Engineer: The target is a prophage protein from Gammaproteobacteria, and the binder is a minibinder.

Target sequence: MSKSNLIAFRLPAELQALFNDAVSNSGSDKTAWIVSAIKEKLNRPDSNPDARMLSLVERLESSVASLIAGKADIPPYTYNESAVVSVVNLVLSEGIDNGRIIAERINEAGYQTKGGKAWDKDIYSAWKRHKDISNKLSF

Starting binder sequence: SALQAALAARGSNFSEQEKRQVDYNHQVVTSSLNAYRSGRRRMKKSIIRRLRRIHRKLKAMMRVIAQ

Structure prediction before any mutation:
């Protein structure tokens, strides 16, 4: 069996610490992380550009919120009830009435709870039971 | 901006890791907005509005860092 090709490159200095952080958070070693990224790029089908941009925006919003956390006494996020209701109604109109999936959809749309946290199944269940909310949900 | 004023009033310090993240996020946002403005990329208006909001927050942080 032939050995695999060795590829060497100089990682730009401005990326080195970010790369180390990403690898540490992934639970992979550096080589495995890089190979996975290459496979993803090579095997990516023609994807919906809107979905790709939405994912990027969500990651940027999360990163910026994390950078602000604990630095200033300002709300890192203003809760928008009507926006959350609209996402929920859209998902319900698709025939999906699963709290875990609905919570994931709200998070994917970039909305947080009143407390500035990510949505989960239990938070969604409690939230939808409020009279002010249940009256706004369409089925 | 209210964010810049709040960060400055608290004497916020950003770690070197945080500074790198701010700079990287700013590069990504700027690149995305430039591609939209040049017509190289199409985006929904809701996405553009969110990117512009992110951009404003990043600029506010960069101003505090530069002090």
């Amino acid at each position: 069996m032939s050995k695999s090709n060795l590829i060497a490159f100089r990682l730009p200095a401005e990326l080195q610490a970010l790369f180390n952080d990403a690898v540490s958070n992934s639970g992979s070693d550096k080589t495995a992380w890089i190979v996975s990224a290459i496979k993803e790029k090579l095997n990516r089908p023609d994807s919906n550009p809107d979905a790709r941009m939405l994912s990027l925006v969500e990651r940027l919003e999360s990163s910026v919120a994390s950078l602000i956390a604990g630095k200033a006494d300002i709300p890192p996020y203003t809760y928008n009830e009507s926006a959350v209701v609209s996402v929920v109604n859209l998902v319900l109109s698709e025939g999906i009435d699963n709290g875990r999936i609905i919570a994931e959809r709200i998070n994917e749309a970039g909305y947080q709870t009143k407390g500035g946290k990510a949505w989960d199944k239990d938070i969604y269940s409690a939230w939808k039971r409020h009279k002010d909310i249940s009256n706004k949900l369409s089925f | 901006s209210a964010l810049q004023a709040a960060l400055a009033a608290r004497g916020s310090n950003f770690s070197e890791q945080e500074k790198r993240q701010v700079d990287y996020n700013h590069q990504v946002v700027t690149s995305s907005l430039n591609a939209y403005r040049s017509g190289r990329r199409r985006m929904k208006k809701s996405i553009i509005r969110r990117l512009r909001r992110i951009h404003r927050k990043l600029k506010a942080m960069m101003r505090v860092i530069a002090q």

Analyst: Structures and outcomes alike are computed here; no binding has been measured.

Engineer: The first round is M43→Y. M43 sits in the binder's loop between helices 2 and 3, where it packs against the target's M53. Does M43→Y make this binder stickier to the target, as predicted?

Analyst: No, it is predicted to be far less sticky than the current lead, which is still the starting design. The model finds no placement for Y43 that it trusts, so there are no new contacts to read. A bulky ring may suit the spot beside M53 less well than a flexible, greasy chain, but that is only an inference.

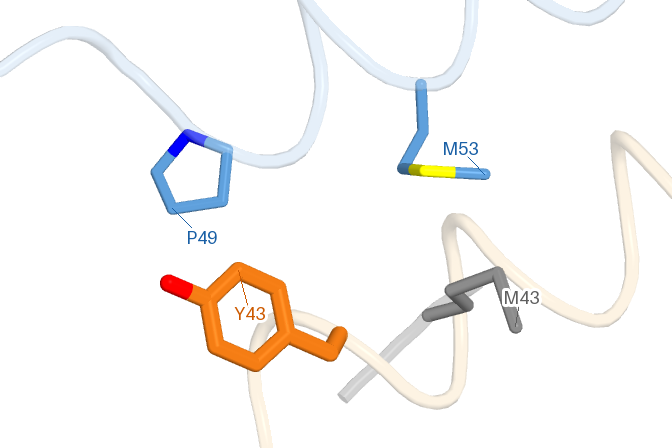
Old M43 (gray) and new Y43 (orange) near the target's P49 and M53 (blue), with the variant laid onto the earlier design's pose. Each close-up shows one of several predicted models, with close polar atoms joined by dashes; only those that persist from model to model count as bonds in the text.

Engineer: Next is I47→V, at the start of the binder's helix 3. I47 rests on the target's L54. Does the variant retain, exceed or fall short of the current lead's predicted binding?

Analyst: It roughly retains it, so the lead stays as it is. V47 leans on the target's M53 instead of L54. Both side chains are greasy and differ little in size, which probably explains why so little changes.

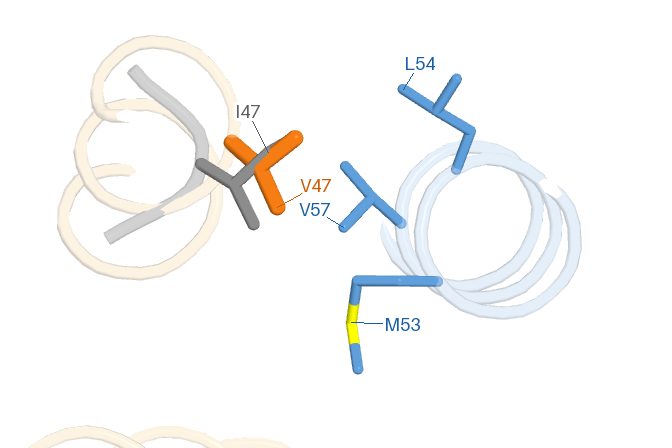
The I47→V swap, shown with the target's M53, L54 and V57.

Engineer: Now M61→I, near the far end of helix 3. M61 packs against the target's I68. If this is the only difference from the current lead, does predicted binding remain the same?

Analyst: No, it is expected to increase, and I61 is carried forward. I61 still packs on I68, but the whole pose shifts. Binder L7 leaves the target's K71 and A72 for I68. The R10 side chain now hydrogen-bonds to the backbone of L67 and packs on G70, while N13 loses a backbone hydrogen bond to K71. The gain may come from this resettling as much as from I61's own contact, which is still greasy against greasy.

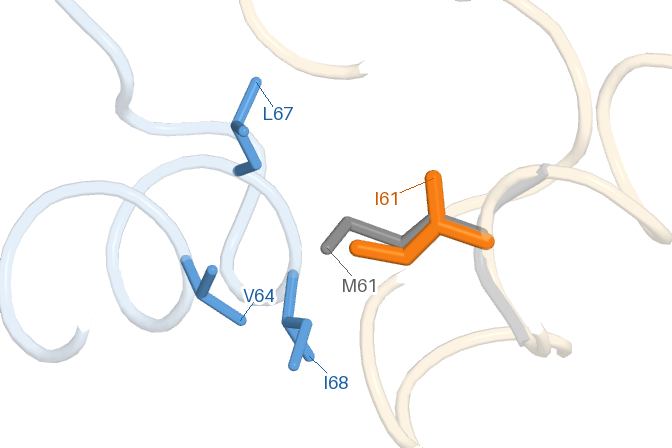
The M61→I swap beside the target's V64, L67 and I68, with the old binder laid onto the new pose.

Engineer: On that lead, Y24→S. Y24 is in helix 2 and lies against the target's Q112, K117 and A118. Does the swap make the binder stickier, by prediction?

Analyst: No, less sticky. S24 keeps only a hydrogen bond to Q112. Elsewhere, binder R41 gains a salt bridge with the target's E104, yet the prediction still drops. The likely reason is size: serine is too small to replace the surface the tyrosine ring covered.

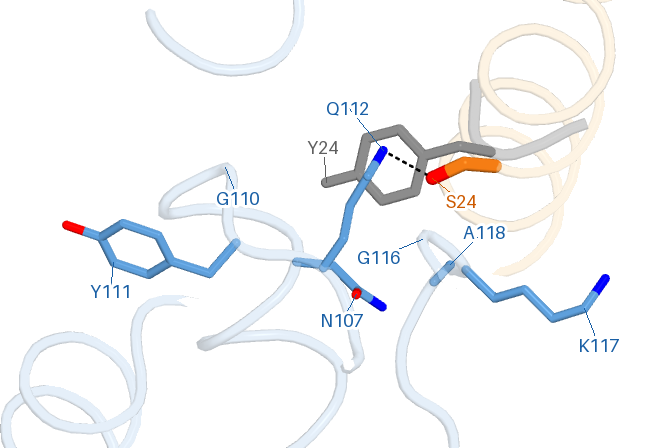
The Y24→S swap, with the target's N107, G110, Y111, Q112, G116, K117 and A118.

Engineer: The same position, now Y24→H. The lead still has Y24 against Q112, K117 and A118. Does histidine retain, exceed or fall short of the lead's predicted binding?

Analyst: It falls short. H24 still packs on Q112 and A118 but no longer on K117. Histidine is aromatic too, but its ring is smaller and more polar, so it probably covers less of this patch.

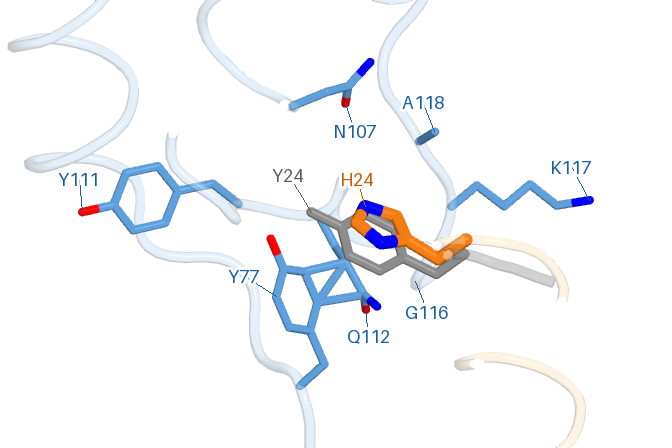
The Y24→H swap, with the target's Y77, N107, Y111, Q112, G116, K117 and A118.

Engineer: Q17→E comes next, at the start of helix 2. Q17 only grazes the target's I74 and P76. If nothing else differs from the current lead, does predicted binding stay the same?

Analyst: No, it is expected to increase, and E17 joins I61 in the lead. E17 now packs properly on I74 and P76. One helical turn along, the R20 side chain gains hydrogen bonds to Q112 and to the backbone of G116, and also packs on G116. Those new R20 contacts may account for part of the gain. E17 itself shows no charged partner on the target, so the contacts don't explain why a negative charge should help.

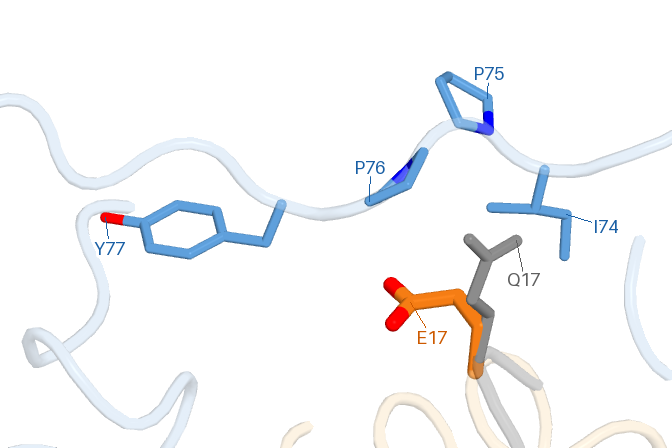
The Q17→E swap, with the target's I74, P75, P76 and Y77.

Engineer: Then V28→Q, in the middle of helix 2. V28 packs on the target's L56 and N107. Does it make the binder stickier in the model?

Analyst: No, far less sticky. Q28 touches L60 and N107 but gives up L56, and R20 loses its packing on G116. A likely reason is that glutamine puts a polar group where a greasy side chain had met leucine.

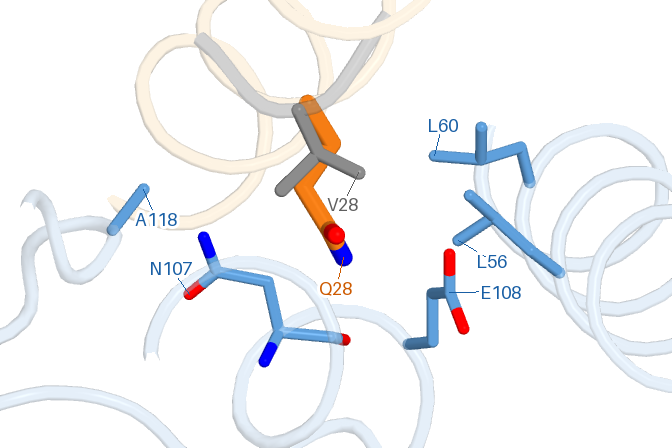
The V28→Q swap, with the target's L56, L60, N107, E108 and A118.

Engineer: E18→Q, also in helix 2. E18 packs on the target's L67 and I74. Does this variant retain, exceed or fall short of the lead's predicted binding?

Analyst: It retains it, near enough, so E18 stays. Q18 keeps L67, drops I74, and its side chain gains a hydrogen bond to the backbone of K71. The two residues are nearly the same size and both polar, so the small trade probably evens out.

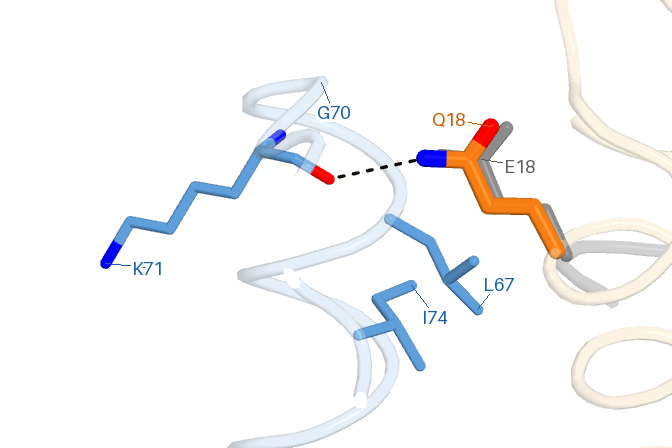
The E18→Q swap, with the target's L67, G70, K71 and I74.

Engineer: S32→F, toward the end of helix 2. S32 hardly reaches the target's M53 and L56. With this as the only change to the current lead, does predicted binding remain the same?

Analyst: No, it is predicted to increase, and F32 is carried forward with I61 and E17. F32 packs on M53, L56, E104, N107 and E108. R20 also gains packing on Y77, while Q27 loses its packing on A118. The inference is simple: a large aromatic side chain fills space that serine left nearly empty.

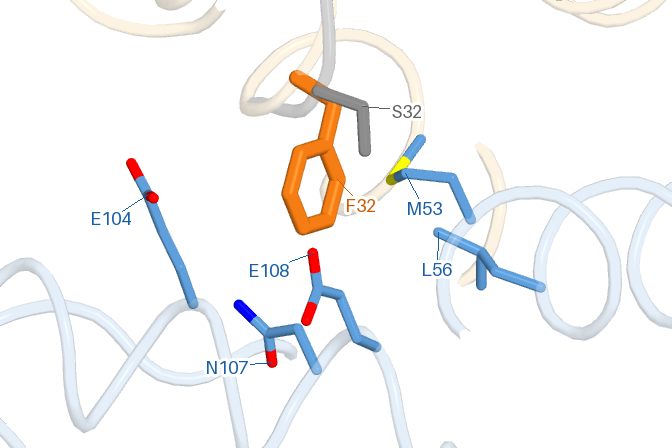
The S32→F swap, with the target's M53, L56, E104, N107 and E108.

Engineer: Back to position 28, with V28→I. In this lead V28 packs on the target's L56. Does isoleucine make the binder stickier, according to the prediction?

Analyst: No, about equally sticky, so V28 remains. I28 touches L56, L60, N107 and A118, and Q27 regains packing on A118. The extra contacts bring no clear predicted gain. Valine may already supply the greasy character this spot needs.

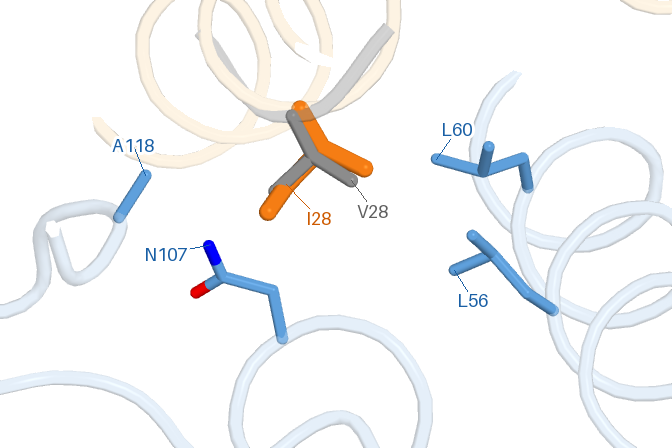
The V28→I swap, with the target's L56, L60, N107 and A118.

Engineer: R10→M, in helix 1. The R10 side chain hydrogen-bonds to the backbone of the target's L67 and packs on I68 and G70. Does the variant retain, exceed or fall short of the current lead's predicted binding?

Analyst: It falls short. M10 only skims I68, A69 and G70. Binder F14 picks up L67 and V28 picks up N107, but V22 loses L67 and I61 loses I68. Methionine's side chain cannot replace arginine's hydrogen bond to L67, which is a plausible part of the loss.

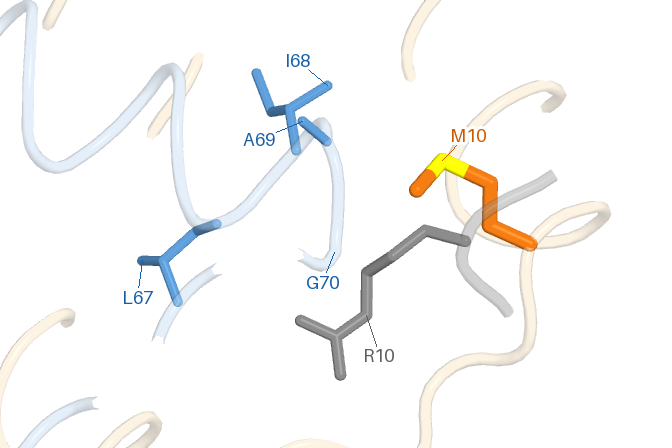
The R10→M swap, with the target's L67, I68, A69 and G70.

Engineer: F32→Q revisits position 32. F32 packs on the target's M53, L56, E104, N107 and E108. If this alone separates the variant from the lead, does predicted binding stay the same?

Analyst: No, it is expected to decrease, and by a large margin. Q32 keeps only L56. R41 loses its salt bridge with E104 and I47 loses L54, while Q27 gains A118 and K57 gains I68. Glutamine is smaller than phenylalanine and not aromatic, so it likely cannot cover the same patch.

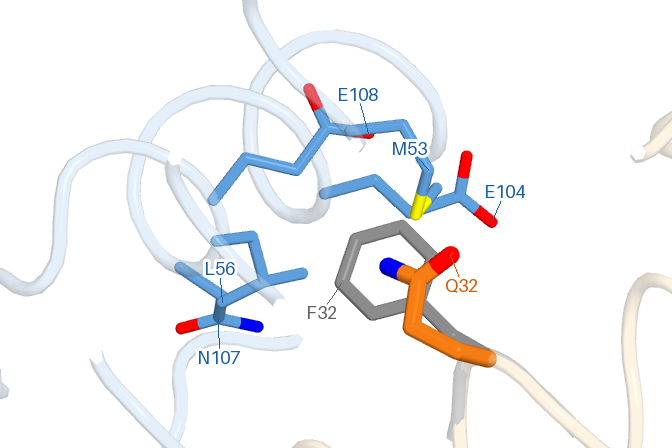
The F32→Q swap, with the target's M53, L56, E104, N107 and E108.

Engineer: E18→L, then. E18 still packs on the target's L67 and I74. Is the binder predicted to be stickier with leucine?

Analyst: No, less sticky. L18 packs on the same two residues, so its own contacts don't explain the drop. Around it, R10 loses I68, E17 loses I74 and R20 loses Y77; E17 gains a side-chain hydrogen bond to the backbone of Y77, and I61 gains L67. Since glutamine held level here, the position may simply favor a polar side chain.

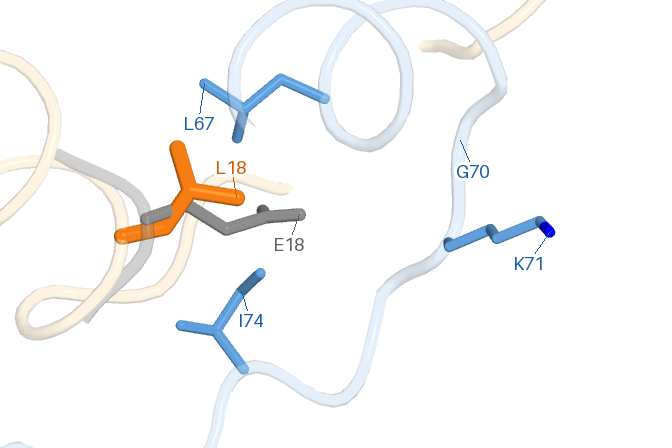
The E18→L swap, with the target's L67, G70, K71 and I74.

Engineer: Position 10 again, with R10→I. The lead's R10 still bonds to the L67 backbone and packs on I68 and G70. Does isoleucine retain, exceed or fall short of that predicted binding?

Analyst: It falls short. I10 keeps the packing on I68 and G70 but has no hydrogen bond to L67. L7 also loses I68, E17 loses I74 and R20 loses Y77, against gains by F14 on L67, V28 on N107 and E17 on the backbone of Y77. As with methionine, the missing hydrogen bond is a likely contributor.

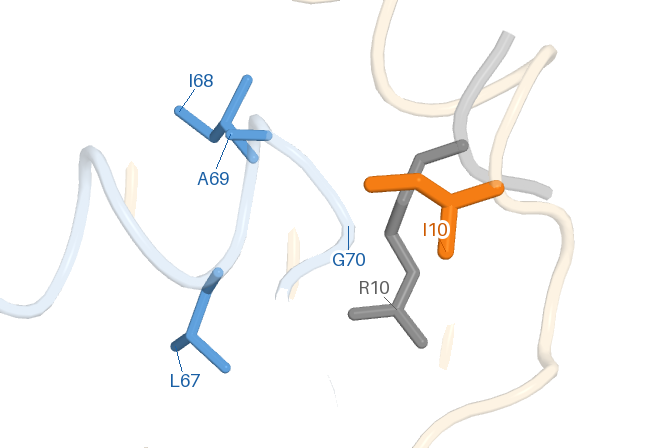
The R10→I swap, with the target's L67, I68, A69 and G70.

Engineer: L58→V, in helix 3. L58 packs on the target's V64. With only this changed, does predicted binding remain the same?

Analyst: Yes, it is expected to remain about the same, and L58 stays. V58 just grazes V64, and V29 loses its packing on L60. Valine is smaller but still greasy, so this edge of the interface seems to tolerate the trim.

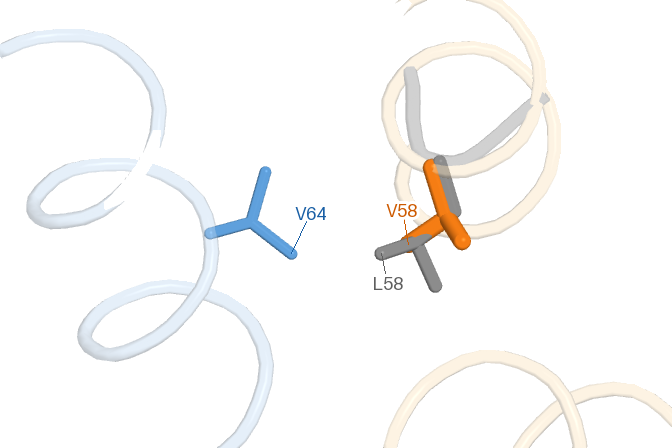
The L58→V swap, with the target's V64.

Engineer: I47→V returns, this time on a lead carrying I61, E17 and F32. I47 now packs on the target's L54 and V57. Does the swap make this version stickier, as modelled?

Analyst: No, about equally sticky, just as on the earlier lead. V47 again moves to M53. Either greasy side chain appears to serve here.

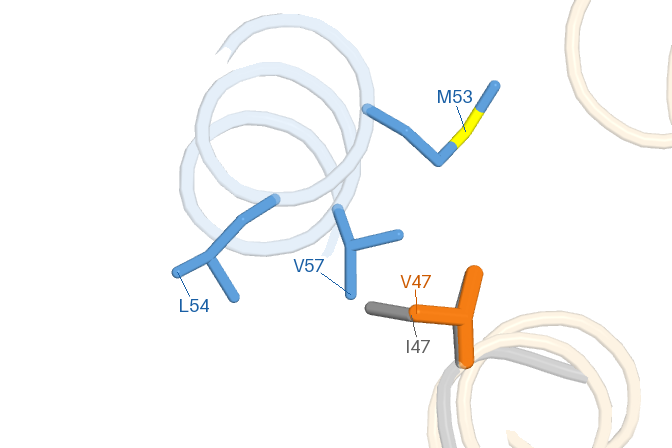
The I47→V swap, with the target's M53, L54 and V57.

Engineer: So which design ends up as the overall best?

Analyst: The current lead: the starting design plus M61→I, Q17→E and S32→F. It is predicted to bind far better than the start.

Final binder sequence: SALQAALAARGSNFSEEEKRQVDYNHQVVTSFLNAYRSGRRRMKKSIIRRLRRIHRKLKAIMRVIAQ

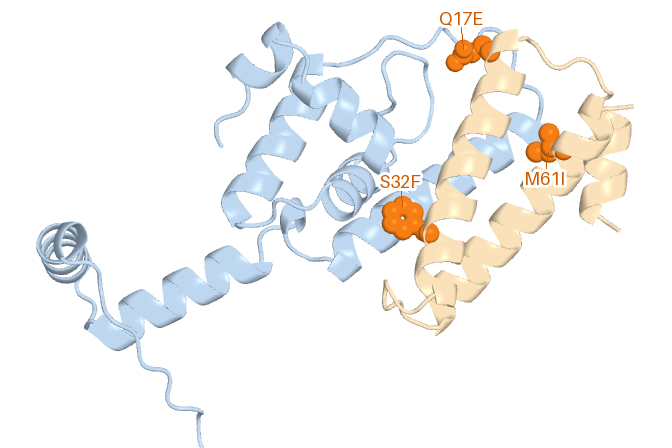
The whole final complex, target pale blue and binder pale orange, with the side chains that differ from the start as orange spheres.

Engineer: What does this target want from a binder?

Analyst: The predictions favor a greasy core with polar anchors around it. In helix 3, I47, L51, I54, L58 and I61 line up along the target's L54, V57, L60, V64 and I68. Valine does about as well at 47 and 58, and isoleucine beats methionine at 61, though the pose shifts with it.

In helix 2, position 28 favors a greasy side chain: valine and isoleucine are level, and glutamine is far worse. Position 32 favors a large aromatic one beside M53 and L56, with phenylalanine ahead of both serine and glutamine. Position 24 favors tyrosine over serine or histidine against Q112, K117 and A118.

The polar anchors matter too. Arginine at 10 is favored for its bond to the L67 backbone, and greasy replacements there lose ground. Position 18 accepts glutamate or glutamine but not leucine without a cost. Glutamate beats glutamine at 17, for reasons the contacts leave open. R41, never swapped, pairs with the acidic E104 and E108, and R50 with E61, so positive charge looks sensible there.

What to avoid, then, is polar side chains in the greasy core, small ones where an aromatic ring covers the surface, and greasy ones in place of R10 or E18. Tyrosine at 43 also looks like a poor choice, though the model gives no clear reason.